# Side-chain substitutions in a minibinder for archaeal Csm2

## The starting design

The target is the archaeal CRISPR system Cms protein Csm2, and the binder is a 77-residue miniprotein. All structures here are computer models, and every binding outcome is predicted from them rather than measured.

Target sequence: MGRWRLLRRRRGVPSSEEDTLNEEDVKLIMNPSRENWSKWNNLAEEVAKKFKKVKTHQLRKVYSEVEIVRRLAKENSIDEALKRIAMIRARLAHSAGRMKDIRKFYEAIRVMTDKILDNTYSKKEHLENFCSFMEAVVAYHKYYSETGGR

Starting binder sequence: EEEDLAAVLYFSDPEEAERFARRIRRLKEEGSPEARERLRDYRERIENFLSLYRSFPDRPRFERSIRILEYLLRVID

Predicted starting complex, target first:
Amino acid sequence: MGRWRLLRRRRGVPSSEEDTLNEEDVKLIMNPSRENWSKWNNLAEEVAKKFKKVKTHQLRKVYSEVEIVRRLAKENSIDEALKRIAMIRARLAHSAGRMKDIRKFYEAIRVMTDKILDNTYSKKEHLENFCSFMEAVVAYHKYYSETGGR
Amino acid sequence: EEEDLAAVLYFSDPEEAERFARRIRRLKEEGSPEARERLRDYRERIENFLSLYRSFPDRPRFERSIRILEYLLRVID
Repeated sequence: MGRWRLLRRRRGVPSSEEDTLNEEDVKLIMNPSRENWSKWNNLAEEVAKKFKKVKTHQLRKVYSEVEIVRRLAKENSIDEALKRIAMIRARLAHSAGRMKDIRKFYEAIRVMTDKILDNTYSKKEHLENFCSFMEAVVAYHKYYSETGGR
Repeated sequence: EEEDLAAVLYFSDPEEAERFARRIRRLKEEGSPEARERLRDYRERIENFLSLYRSFPDRPRFERSIRILEYLLRVID
């Protein structure tokens, strides 16, 4: 009886803006360490939960583009990688305008890519860590979309 | 060519996995520093996904994914 009241108050009902990754989250995503790895994984899981209703095939093109970004970063082709990131963002913005279920995913991507495209986190290591984070999100999304979280 | 490791990691399609295995074999045959670095990257990413899939509570649902990744690790080795 008291369980749902405590959980409800602690979690609250966040607005769409309050669900957005904050600057400390983005810093963690781009600069993981062994001391922060658990938080990094938890964050990927939380992002994935927000769009678990989106089907995996709808995300295929996004993750194919992320793979291209990873390769470009490894080759030190940073300008081309940034262009690809801008294209990912534009594709998701279009999809978010048509599908509410993708909107929270787009907002997470937008916050991260803002800091990449303004050159705060545009180095090779940052781009590689961004791509690794996106892979973790995909794995958790596969779990939640297929099982409902059980 | 078939460069989308994410499709194998994510969709667990045996045909995609076999195409990717052939890519791994070509990289091993090439043997260049770039090929070796790419294989090291693939191993790390496959191992991370394998560890994650093994941790999921509904393990039987992910057994095919696990077997595919274990196969690819054997091809890399």

The binder lies across two helical stretches of the target, roughly T56 to K74 and E135 to T147. Its N-terminal loop places Y10 against the target's T56, V138, H141 and K142, and F11 against T56 and R60. Helix 2 offers charged D41 and R45, followed by hydrophobic F49, L52 and Y53. Beyond it, F56, P57 and helix 3 gather around the target's Y143 and T147. Each step alters the working design, the best so far. Substitutions always refer to the binder.

## Contacts along the target's C-terminal helix

In step 1, introducing F56->L is predicted to weaken binding. The binder's loop residue F56 rests against the target's Y143, and with leucine the complex cannot be modeled reliably. A branched side chain may be a poor replacement for a flat ring beside tyrosine. F56 stays.

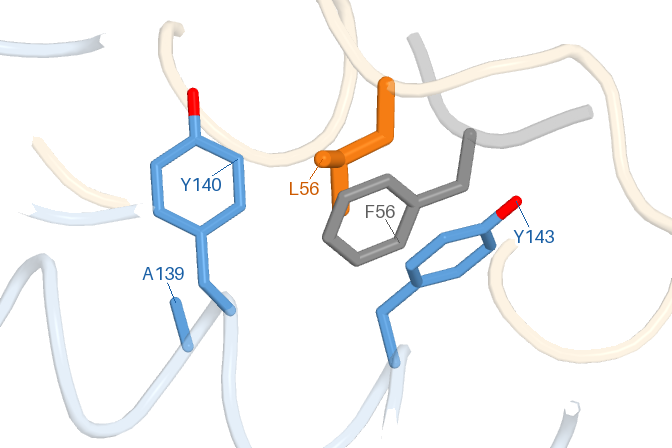
F56->L near the target's A139, Y140 and Y143, with the old side chain gray, the new one orange and target residues blue. Only one of the repeated predictions is pictured each time, with dashes for its possible hydrogen bonds; the text follows the consensus of the predictions, so the two can differ.

In step 2, the predicted effect of Y10->F is reduced target engagement. The binder's Y10 hydrogen-bonds to the target's H141 and, through a backbone bond, to K142. The variant has no dependable placement. Because only a hydroxyl is removed, the position probably needs a polar group, and the substitution is dropped.

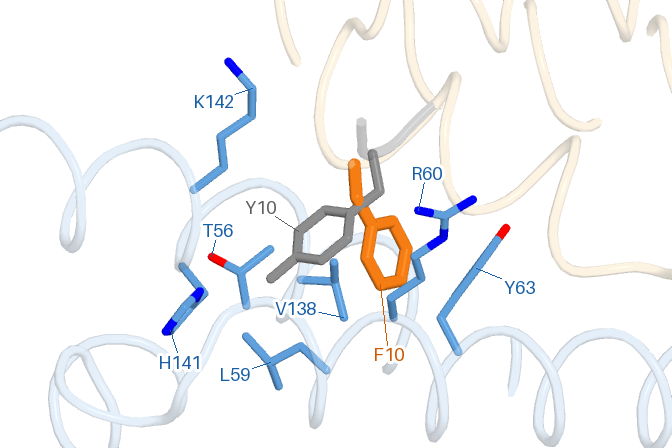
Y10->F among target residues including T56, V138, H141 and K142.

Step 3 sets L52->I against the working design, and the predicted advantage goes to the variant. On helix 2, isoleucine keeps leucine's contacts with the target's A139 and Y140 and adds A136, while the binder's Y53 now reaches A139. Branching closer to the backbone seems to suit this shallow, alanine-lined surface. I52 is carried forward.

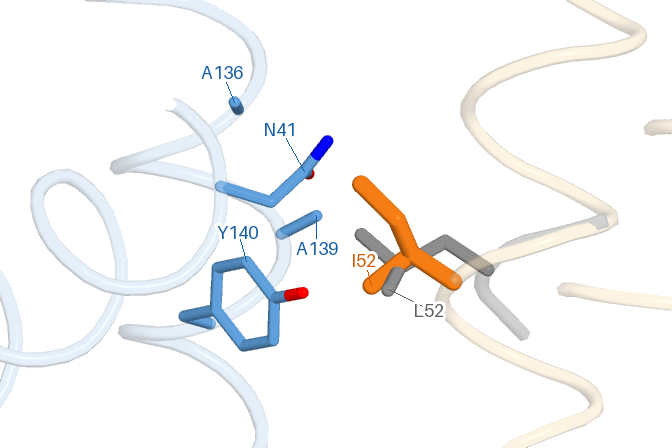
L52->I beside the target's A136, A139 and Y140.

Carrying R61->K in step 4, the binder is expected to bind like the working design. On helix 3, arginine's packing against the target's T147 gives way to a hydrogen bond from lysine to the backbone of E146. Either long, basic side chain apparently serves, and R61 remains.

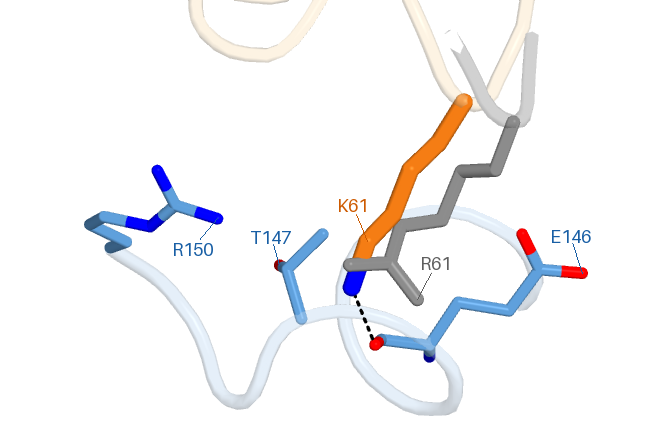
R61->K near the target's E146, T147 and R150.

## The binder's loops

The step 5 variant, D4->K, is predicted to preserve affinity. The binder's D4 hydrogen-bonds to the target's S64 but sits near the like-charged E67, whereas lysine finds no lasting partner. Elsewhere, the binder's E3 and R45 gain packing, and its E16 loses a salt bridge to the target's R60. These changes may cancel out, and D4 is kept.

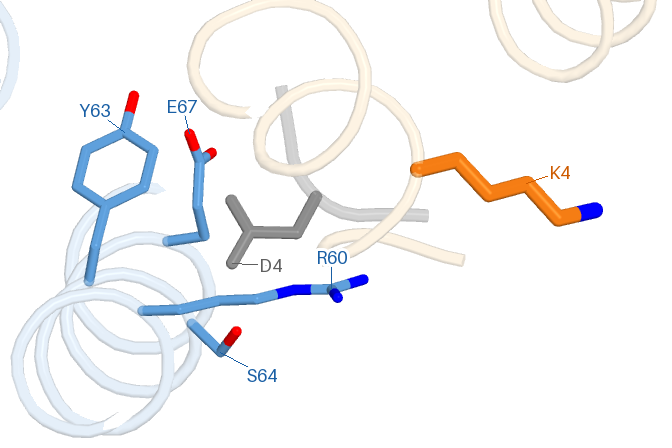
D4->K near the target's R60, Y63, S64 and E67.

If F56->I is introduced in step 6, modeled binding weakens. F56 now lies against both Y140 and Y143 of the target, and the isoleucine variant cannot be positioned with confidence. This again suggests a preference for an aromatic ring, so phenylalanine stays.

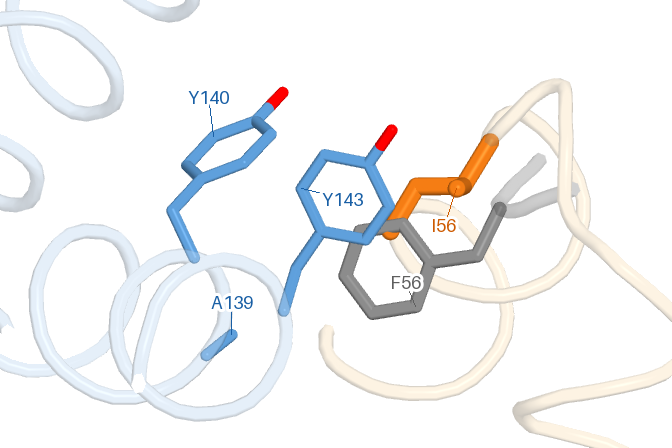
F56->I beside the target's A139, Y140 and Y143.

In step 7, Y10->H greatly improves predicted engagement. Histidine retains the hydrogen bonds to the target's H141 and K142 and the packing on V138 and K142, but no longer packs against T56 or H141. The binder's F62 also gains contact with the target's E146. Unlike phenylalanine, histidine has a hydrogen-bonding side chain, and its smaller ring may fit more easily, although the contacts do not fully explain so large a gain. H10 joins the working design.

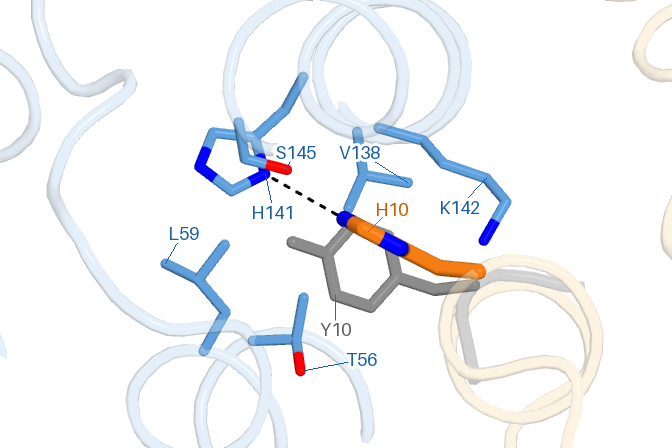
Y10->H among target residues including T56, V138, H141 and K142.

Step 8 tests F56->L on this background, and the working design holds a large predicted advantage. Leucine touches the target's Y140 and Y143 just as phenylalanine does. The difference presumably lies in the quality of the packing, with a broad ring covering the tyrosines better. F56 is retained.

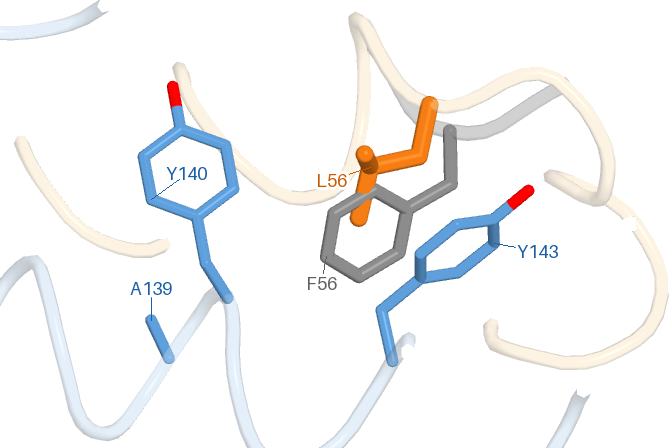
F56->L next to the target's A139, Y140 and Y143.

With F11->S in step 9, the binder is expected to bind less well. Phenylalanine leans on the target's T56 and R60, while serine only grazes R60 and K142. The binder's A7 moves into contact with R60, but this apparently cannot replace the lost nonpolar surface. F11 stays.

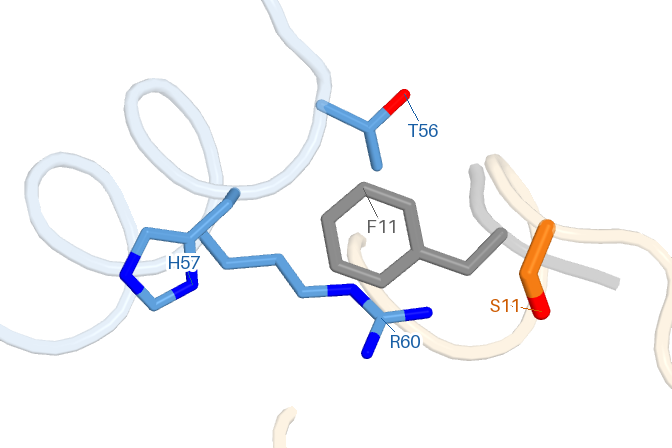
F11->S near the target's T56, H57 and R60.

In step 10, E2->L is predicted to lower affinity. The binder's E2 lies against the target's I68 and R71 and forms a salt bridge with R71. Leucine keeps only I68, and the binder's F62 loses its contact with the target's E146. The missing charge pair is a likely cause, and the substitution is rejected.

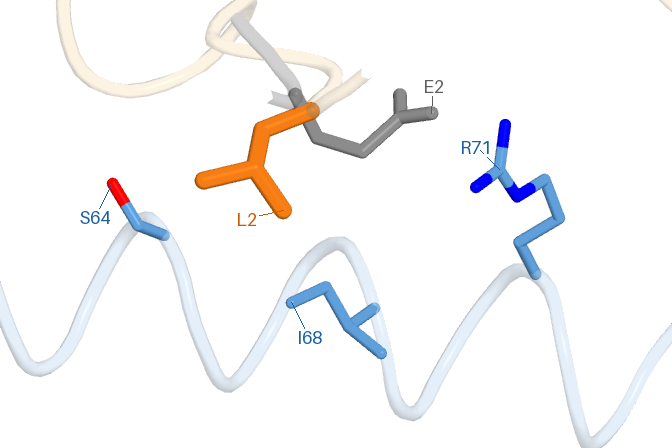
E2->L near the target's S64, I68 and R71.

## Helices 2 and 3 and the neighboring loop

Introducing R45->E in step 11 sharply weakens predicted binding. From helix 2, the binder's R45 forms salt bridges with the target's E67 and E135, despite the positive R70 nearby. The variant yields no reliable complex, probably because glutamate turns attraction to these acids into repulsion. R45 is kept.

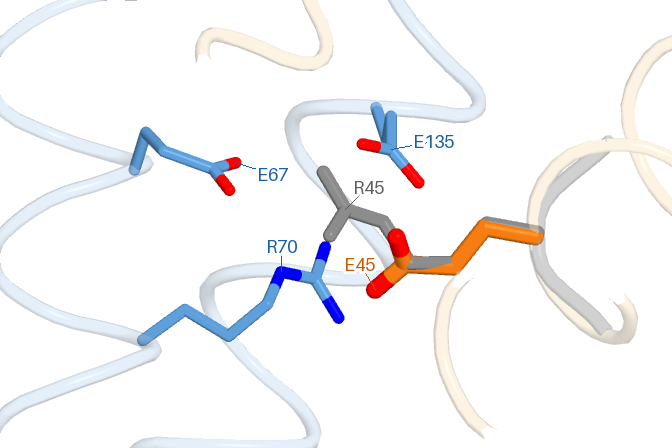
R45->E with the target's E67, R70 and E135, the variant laid onto the earlier design's pose.

In step 12, the computed effect of A6->K is a large drop in engagement. This alanine in the N-terminal loop sits against the target's E135. Lysine instead lies along Y63, S64 and E67 and hydrogen-bonds to S64, while the binder's E16 loses its salt bridge with the target's R60. Despite its new contacts, the long side chain may crowd the loop out of a favorable position. A6 remains.

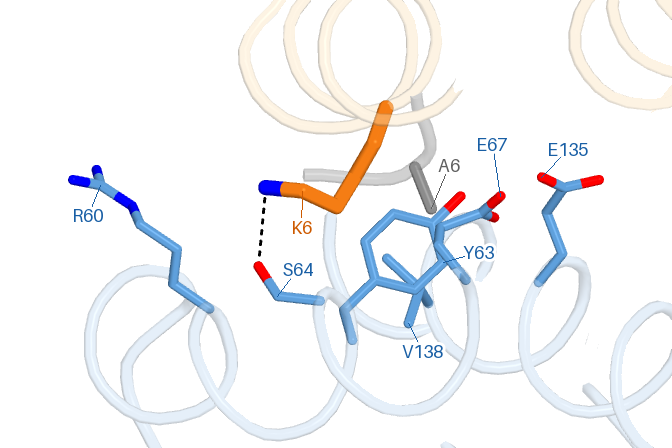
A6->K among target residues including Y63, S64, E67 and E135.

Step 13 compares S55->G with the working design, and the prediction is a tie. Neither residue at this helix 2 position keeps a stable contact with the target, which is consistent with the neutral result. Serine is left in place.

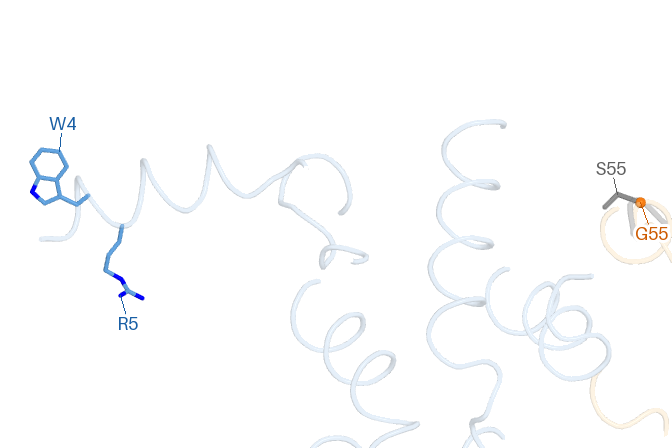
S55->G with the target's W4 and R5.

Carrying N48->V in step 14, the binder is predicted to bind more weakly. Neither residue engages the target consistently, so the contacts offer no explanation. Valine might be less favorable within helix 2 itself. N48 stays.

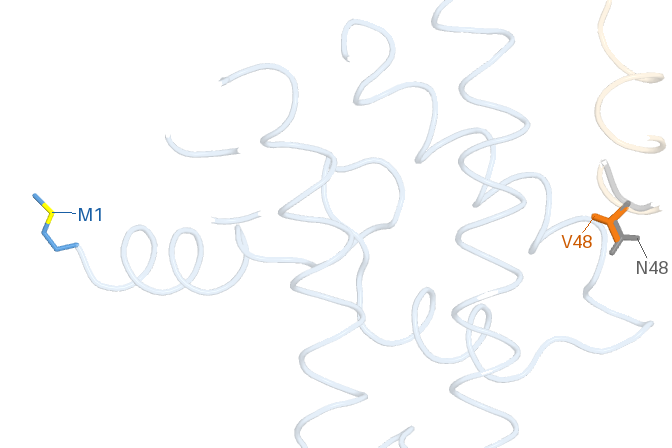
N48->V with the target's M1.

The step 15 variant, R61->G, is computed to lower affinity substantially. The binder's R61 rests on the target's T147, and the glycine variant has no trustworthy placement. Since lysine is tolerated here, the loss may reflect the absence of a long side chain, a less stable helix 3, or both. R61 is retained.

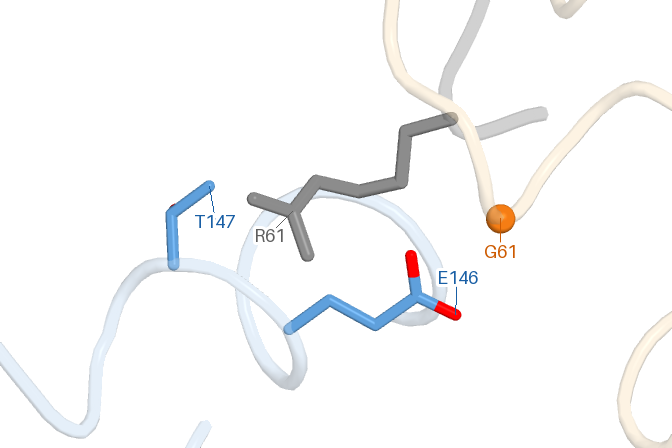
R61->G near the target's E146 and T147.

## The loop across the target's R60

If A7->E is introduced in step 16, predicted binding improves greatly. Alanine only brushes the target's R60, whereas E7 makes a backbone hydrogen bond with it, and the binder shifts on the target. The binder's D4 gains a salt bridge to R71, and its L5 gains packing on Y63 and a backbone hydrogen bond to E67. Its F11 leaves T56 and R60. A negative charge may suit the surroundings of R60, but E7 forms no salt bridge, so the gain plausibly comes from the rearrangement as a whole. E7 is carried forward.

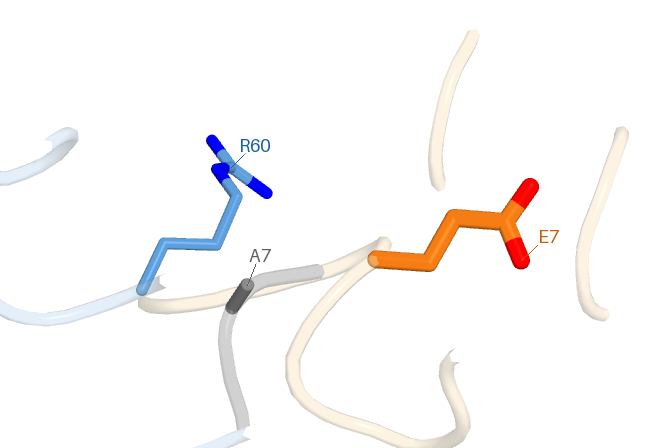
A7->E beside the target's R60, with the old binder laid onto the new pose.

In step 17, L9->A strongly reduces predicted engagement. The binder's L9 nestles among the target's T56, L59, R60 and Y63, and with alanine no reliable arrangement emerges. The short side chain probably leaves this largely nonpolar pocket unfilled. L9 stays.

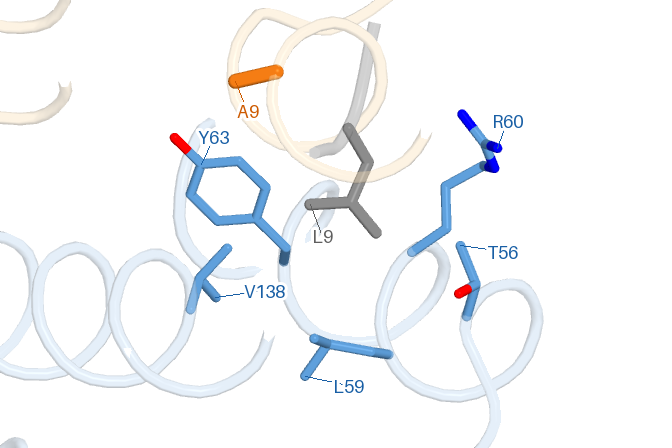
L9->A among the target's T56, L59, R60, Y63 and V138, the variant laid onto the earlier design's pose.

## The final design

The best design carries L52->I/Y10->H/A7->E. It is predicted to bind far better than the starting design, with a confidently modeled interface.

Final binder sequence: EEEDLAEVLHFSDPEEAERFARRIRRLKEEGSPEARERLRDYRERIENFLSIYRSFPDRPRFERSIRILEYLLRVID

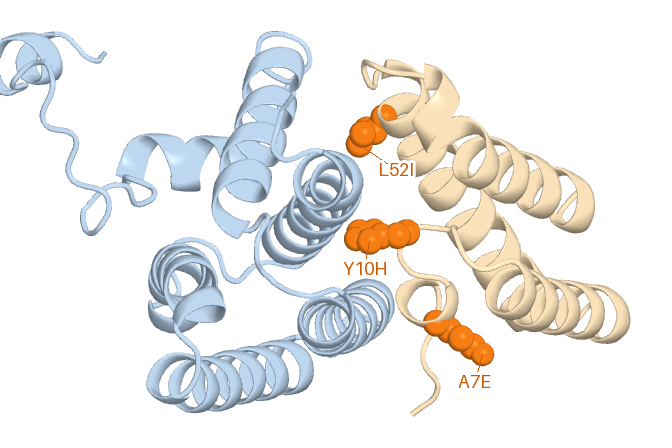
The whole final complex, with the target pale blue, the binder pale orange and the side chains that differ from the start shown as orange spheres.

## What the target asks of a binder

In the binder's N-terminal loop, the predictions favor a small residue at 6, glutamate at 7, leucine at 9 to fill the pocket by the target's L59 and Y63, and histidine at 10 to hydrogen-bond with H141. E2 and F11 are also preferred over the replacements tried, although both tests precede the shift in pose.

Further along the binder, they favor arginine at 45 between the target's E67 and E135, isoleucine at 52 over A139 and Y140, an aromatic ring at 56 against Y140 and Y143, and a long, basic side chain at 61 near E146 and T147. The binder's F49, Y53 and F62 add hydrophobic packing but are untested, while positions 4 and 55 tolerate the changes tried.

The predictions disfavor bulk at binder position 6, a nonpolar ring at 10, an acid at 45, valine at 48, aliphatic replacements at 56, and truncation at 9 or 61.